Substitutions in a nanobody designed against a Nonlabens immunity protein

The target was immunity protein 50 of a polymorphic toxin system from Nonlabens.

Target sequence: MNEEIYISDSFGDFNVVVEGDEHSLWAYVFENVNEEYQILCDGFICSRGLTVQSNEDVKTYIEKGSQPPLMEEYASTVAIQENLSPTDISISINMVEIVVEVKSVPFLKIDFEHLKPYSKAVSKDGPYGFAWREEI

Starting nanobody, numbered sequentially along the chain: EVQLVESGGGVVQPGGSLRLSCVASRIILSRSNMAWYRQTPGNQRDWLATILSLDFTIYADSVKGRFTVSRDNAKNTVYLQMNSLRPEDTALYYCRDFVFGYWGQGTLVTVSS

Modelled complex:
Amino acid sequence: MNEEIYISDSFGDFNVVVEGDEHSLWAYVFENVNEEYQILCDGFICSRGLTVQSNEDVKTYIEKGSQPPLMEEYASTVAIQENLSPTDISISINMVEIVVEVKSVPFLKIDFEHLKPYSKAVSKDGPYGFAWREEI
Amino acid sequence: EVQLVESGGGVVQPGGSLRLSCVASRIILSRSNMAWYRQTPGNQRDWLATILSLDFTIYADSVKGRFTVSRDNAKNTVYLQMNSLRPEDTALYYCRDFVFGYWGQGTLVTVSS
Repeated sequence: MNEEIYISDSFGDFNVVVEGDEHSLWAYVFENVNEEYQILCDGFICSRGLTVQSNEDVKTYIEKGSQPPLMEEYASTVAIQENLSPTDISISINMVEIVVEVKSVPFLKIDFEHLKPYSKAVSKDGPYGFAWREEI
Repeated sequence: EVQLVESGGGVVQPGGSLRLSCVASRIILSRSNMAWYRQTPGNQRDWLATILSLDFTIYADSVKGRFTVSRDNAKNTVYLQMNSLRPEDTALYYCRDFVFGYWGQGTLVTVSS
């Protein structure tokens, strides 16, 4: 029932794609070097309604070729964002960082210095990247 | 068209070990999710292992305890260490990213007496 999401933007040689699957929303950062793309970072944005309990549950989705759905252990209080459409998502890129907003709320931040993905949907650091902490 | 390239396959006896490599000229792998698969003739590709952020790893039951996925930051390479190999591990082995997800030529592993 989830609407298809595929949004892209760029800044110089850097490209960002936000893509949704049946259970989650992910950002992909890559750089175009001489017409070849270099993959820099997979960034988890949020769940689209599904959380799972364990690694065993994650395996059934990974076997099908999808990214891992969010495990409840790593979910924040805002992890689930239901009924997302492309118009709910915006990408901001500047010389310092990439920010993805969901329904006008910043959900994912990736700085170019370390290429670390910080997500508001994540409660602790782990397989989904880093939990978003207050900006320094 | 350049993507992930698998290498390190070969012929090995049952109980032996091999280490496969997954490398690309233009991928920075420290923040990319990566997976290993294998395929035998006439069958679908089977997922084996995935390495996620902070080197979190997940394995298929058929290889858990025998196979280990890892990264080498200095070499921009993901590895699959395969121990205690069995004849049923004979297959073409592939690595795959989640961004482009193209299938390469793979690297052949043959486990036979």

All structures and binding changes described here were computed, and none was observed experimentally.

The first mutant was F56Y+V99G. In the binder, Phe56 of CDR2 lay against target Asn55, Met71 and Pro127, and Val99 of CDR3 against target Tyr28 and Ile39. The pair ranked better and became the running best. Tyr56 still met Met71 and Pro127, Gly99 only grazed the target, and binder Tyr102 now reached Ile39. Removing the valine may have let CDR3 settle differently, but the two effects were not separated.

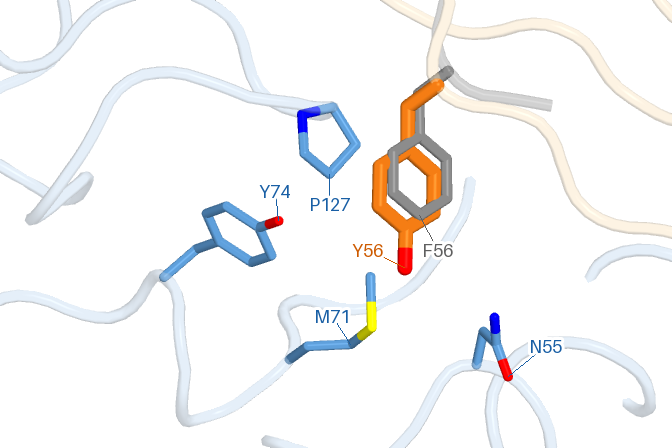
F56Y beside target Asn55, Met71, Tyr74 and Pro127, with the old side chain gray, the new one orange and target residues blue. Throughout, dashed lines are the polar contacts of just the one model drawn; the text counts only contacts that most of the models share.

Y56A+Y102F altered the binder tyrosines resting on target Met71 and Pro127 and on Ile39, respectively. The predicted loss was large, and no reliable binding pose emerged. Losing a whole ring at 56 seemed a likelier cause than losing a hydroxyl at 102.

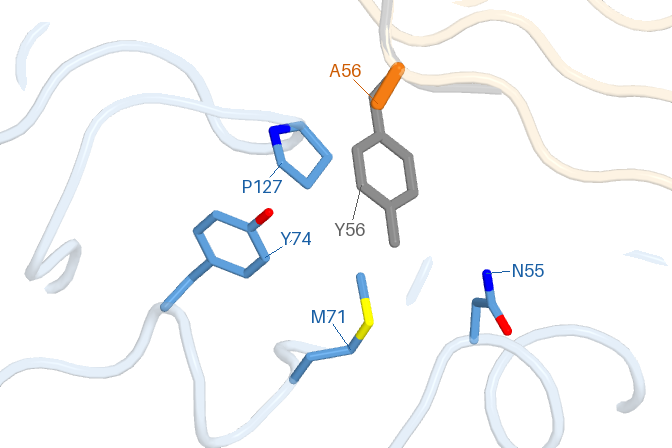
Y56A, superposed on the earlier pose, near target Asn55, Met71 and Pro127.

In I27V+L52I, the substituted residues were CDR1 Ile27, which touched target Ile39, and CDR2 Leu52, which touched target Pro68 and Pro127. This mutant ranked far worse and could not be placed with confidence. Either the shorter valine or isoleucine's branching near the backbone might have spoiled a close fit.

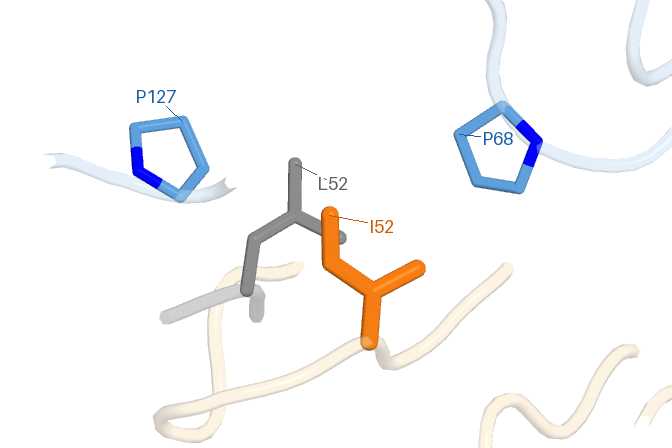
L52I with target Pro68 and Pro127.

R31N replaced a CDR1 arginine that lay against target Cys41 and Leu115 and hydrogen-bonded to the backbone of His114, Leu115 and Asp42. It was predicted to be harmless but was not kept. Asn31 preserved the bonds to Asp42 and Leu115 and touched Pro117, while nearby backbone bonds to Ile39 gave way to others. The arginine's length and charge appeared dispensable.

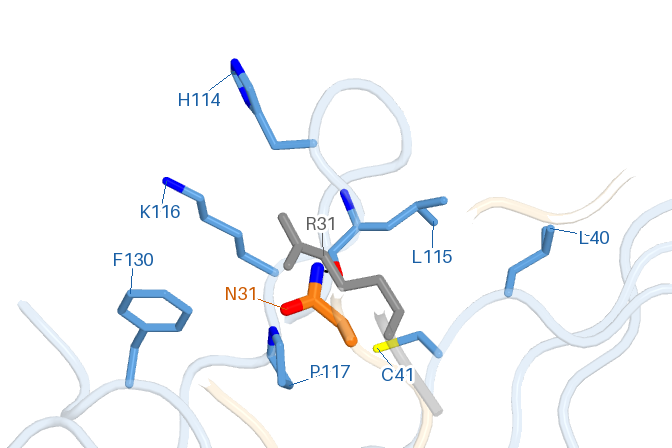
R31N among target Cys41, His114, Leu115 and Pro117.

Binder Thr50, which sat against target Ile62 in a helix, was next substituted in T50R. Predicted affinity fell sharply, and the model found no dependable pose. A long, charged side chain probably could not be accommodated against this hydrophobic residue.

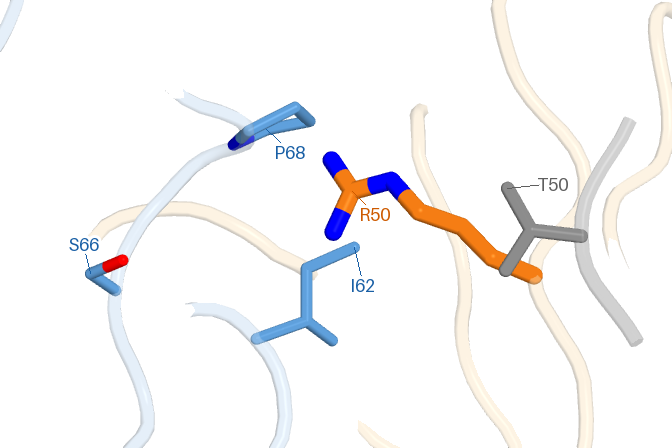
T50R near target Ile62, Ser66 and Pro68.

R31N+N33D combined the earlier substitution of Arg31, beside target Cys41 and Leu115, with one at binder Asn33, which hydrogen-bonded to target Gln67 and, through its backbone, to Asp42. The mutant was expected to be a much weaker binder, and its pose was uncertain. Since R31N alone had been neutral, suspicion fell on Asp33, which would bring a negative charge close to Asp42.

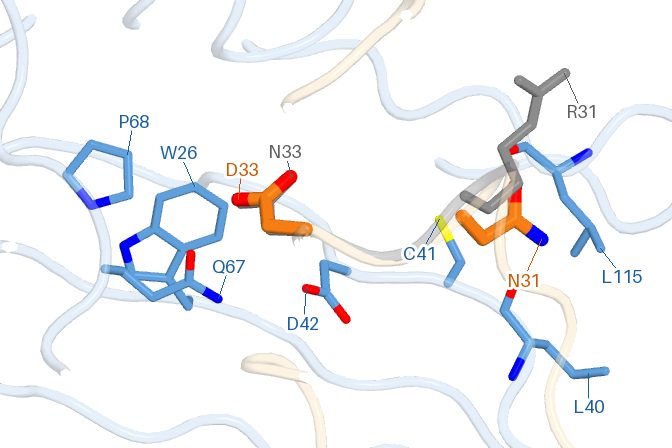
R31N+N33D, superposed on the earlier pose, with target Cys41, Asp42, Gln67 and Leu115.

F100H changed the CDR3 ring that contacted target Tyr28, Phe30 and Ile39. It ranked worse. His100 retained Phe30 and Ile39 but lost Tyr28, and binder Asp97 came near the like charge of target Asp42. The smaller, more polar ring was presumably a poorer match for this hydrophobic patch.

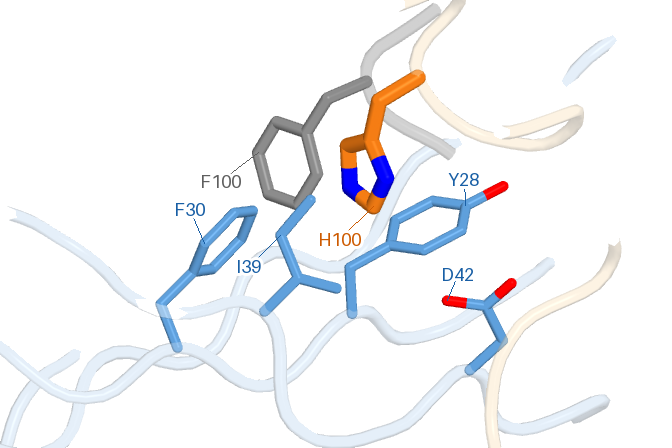
F100H against target Tyr28, Phe30 and Ile39.

L52G removed the binder side chain lying on target Pro68 and Pro127. This was predicted to be very harmful, and no convincing complex was obtained. Glycine would leave both proline rings uncovered and could also loosen CDR2.

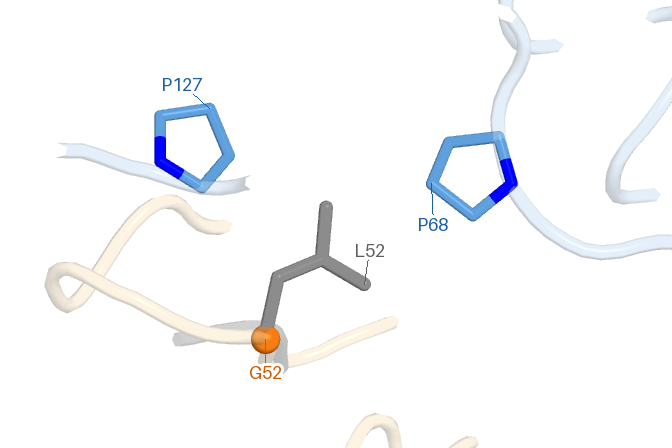
L52G, superposed on the earlier pose, beside target Pro68 and Pro127.

R26P concerned a CDR1 arginine that ran along target Glu36, Tyr37 and Gln38 and shared a backbone hydrogen bond with Ile39. The result was a large predicted loss. The pose shifted, Pro26 made no consistent contact, and binder Val2 and Ile27 lost their hold on Ile39. Proline's constrained backbone may have disrupted pairing with the target strand, in addition to the loss of the arginine's contacts.

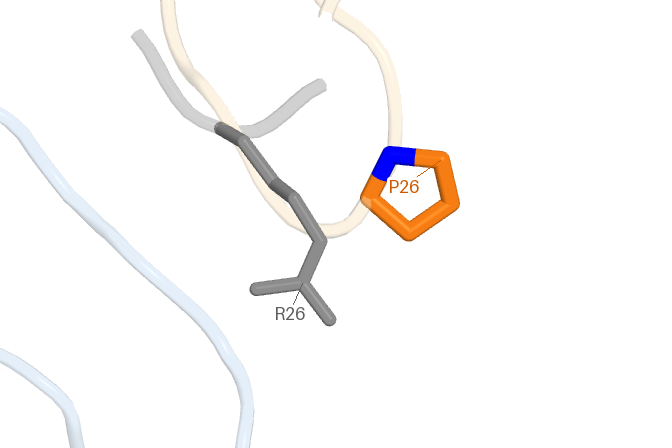
R26P, with the earlier binder superposed on the mutant's pose.

R31H+L52Y put rings in place of binder Arg31, beside target Cys41 and Leu115, and Leu52, on target Pro68 and Pro127. It ranked far worse. Both new residues kept most of the old contacts, although the bond to target His114 disappeared and binder Thr50 left Ile62. Crowding by tyrosine was possible, but the contacts did not explain so large a drop.

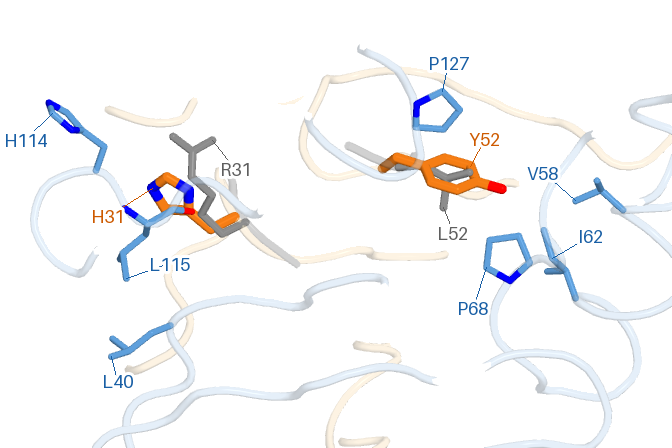
R31H+L52Y with target Ile62, Pro68, His114, Leu115 and Pro127.

R31S again replaced the arginine that reached past target Cys41 to the backbone of His114 and Leu115. Predicted affinity rose, and this mutant became the running best. Ser31 kept the Cys41 contact and the backbone bond to Asp42, and hydrogen-bonded to the backbone of Leu40, while binder Ile28 gained Leu115. A short hydroxyl-bearing side chain seemed well suited to bonding directly to the strand.

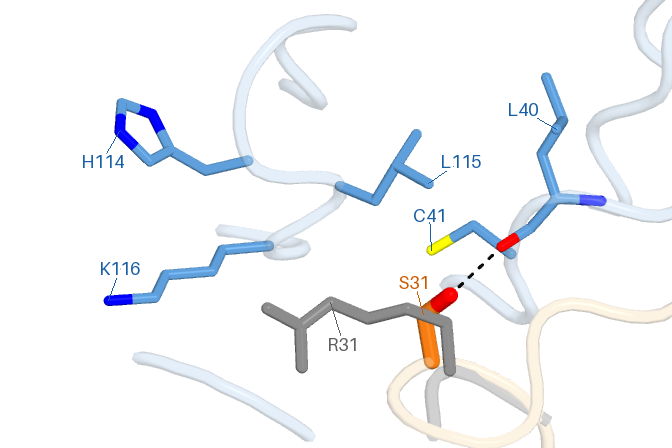
R31S beside target Leu40, Cys41, His114 and Leu115.

L52M exchanged the leucine on target Pro68 and Pro127 for an unbranched residue. It was expected to be a weaker binder. Met52 touched both prolines and also Tyr128, but binder Thr50 lost Ile62, and CDR1 lost hydrogen bonds to Ile39 and Leu40 while gaining one to Leu115. The longer side chain may have nudged the binder out of its preferred position.

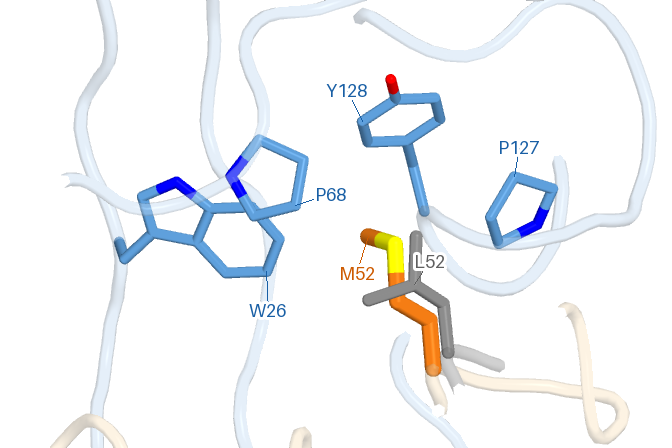
L52M near target Pro68, Pro127 and Tyr128.

S32V altered a CDR1 serine that only brushed target Ile39, Leu40 and Asp42. The substitution was predicted to be helpful and was carried forward. Val32 rested against Cys41 and Asp42, probably filling space that serine had left open, and its branched shape may also have favored an extended backbone.

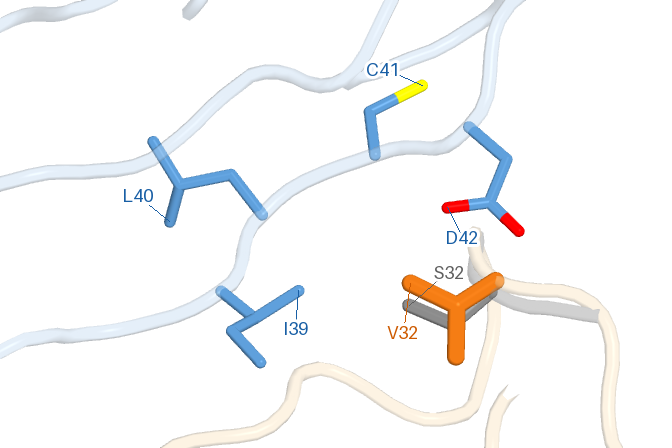
S32V along target Ile39, Leu40, Cys41 and Asp42.

Y56F reversed an earlier substitution at a tyrosine that by now hydrogen-bonded to target Asn55 as well as touching Met71 and Pro127. The ranking was essentially unchanged, and Tyr56 stayed. Phe56 contacted all three residues without the hydrogen bond, amid small rearrangements elsewhere. The ring thus seemed to matter more than its hydroxyl, hinting that V99G had supplied the first mutant's predicted gain.

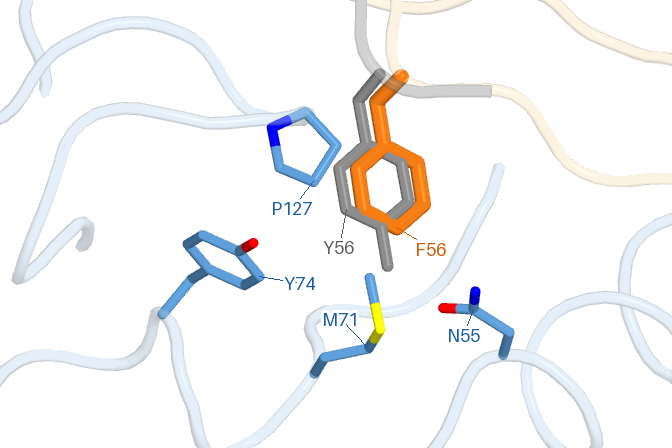
Y56F with target Asn55, Met71 and Pro127.

I28Y+L52W enlarged binder Ile28, which touched target Leu40 and Leu115 and paired with the Ile39 backbone, and Leu52, on target Pro68 and Pro127. Predicted affinity fell. Tyr28 preserved the isoleucine's contacts, and Trp52 added Tyr128 to the prolines, so the contacts offered no clear explanation. Either ring might have fitted poorly.

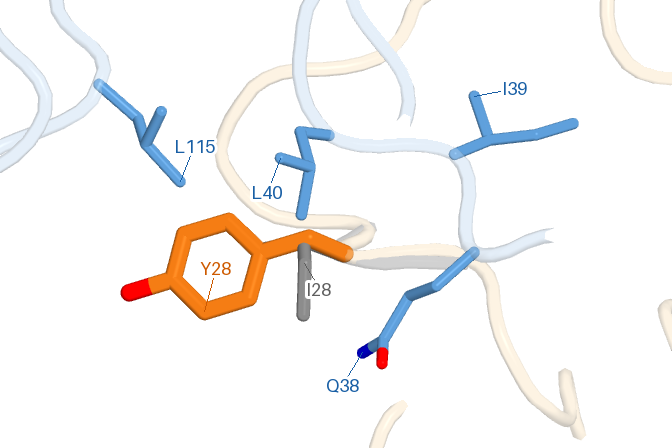
I28Y beside target Gln38, Ile39, Leu40 and Leu115.

Y102I replaced the CDR3 tyrosine that leaned on target Ile39. It ranked about the same and was not adopted. Ile102 made no lasting contact, while binder Arg26 gained a hydrogen bond to the backbone of target Tyr37. Position 102 therefore looked peripheral, which further implicated Y56A in the predicted loss of Y56A+Y102F.

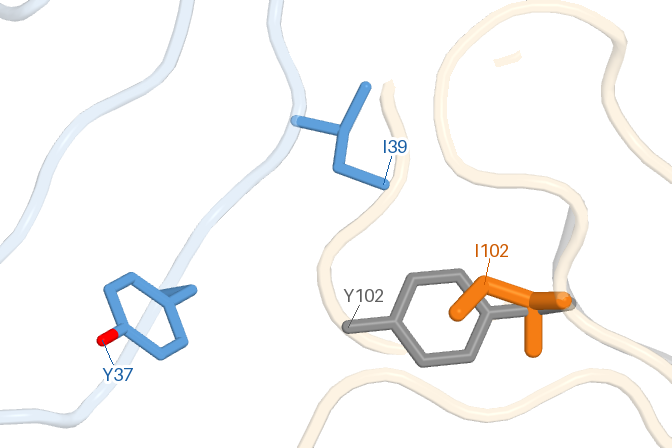
Y102I near target Tyr37 and Ile39.

The best design overall was R31S+S32V+F56Y+V99G, which ranked far better than the starting nanobody and had a confidently predicted interface.

Final sequence: EVQLVESGGGVVQPGGSLRLSCVASRIILSSVNMAWYRQTPGNQRDWLATILSLDYTIYADSVKGRFTVSRDNAKNTVYLQMNSLRPEDTALYYCRDFGFGYWGQGTLVTVSS

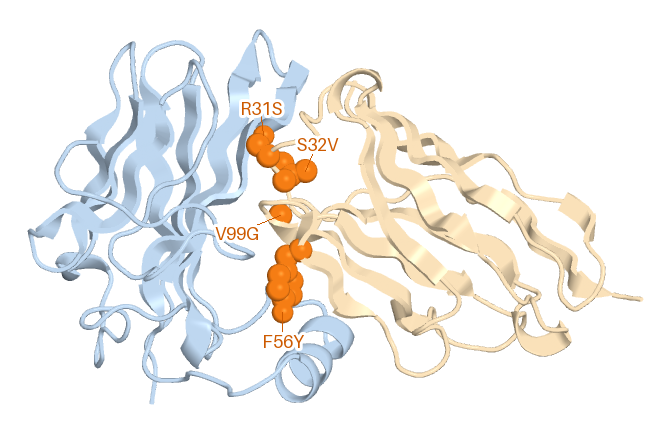
The final complex, with the target pale blue, the binder pale orange and the side chains that differ from the start as orange spheres.

Taken together, the predictions favored a binder whose CDR1 followed the target strand from Glu36 to Asp42, with backbone hydrogen bonds from binder positions 26, 28, 31 and 33. They favored a small polar serine at 31, valine at 32 and a neutral asparagine at 33. In CDR2, the target's Pro68 and Pro127 were best served by leucine at 52, and its Met71 and Pro127 by an aromatic ring at 56, with or without a hydroxyl. In CDR3, phenylalanine at 100 suited the patch around target Phe30 and Ile39, with glycine tolerated and perhaps preferred at 99. Binder Trp47 and Ile58 also lay on the helix carrying target Lys59, which formed a salt bridge with binder Asp61, but these positions were not varied.

The predictions argued against proline at 26, arginine at 50, histidine at 100 and, less directly, aspartate at 33 and alanine at 56. Every mutant that replaced Leu52 ranked worse, even when it reached more of the target, although only glycine and methionine were tried alone.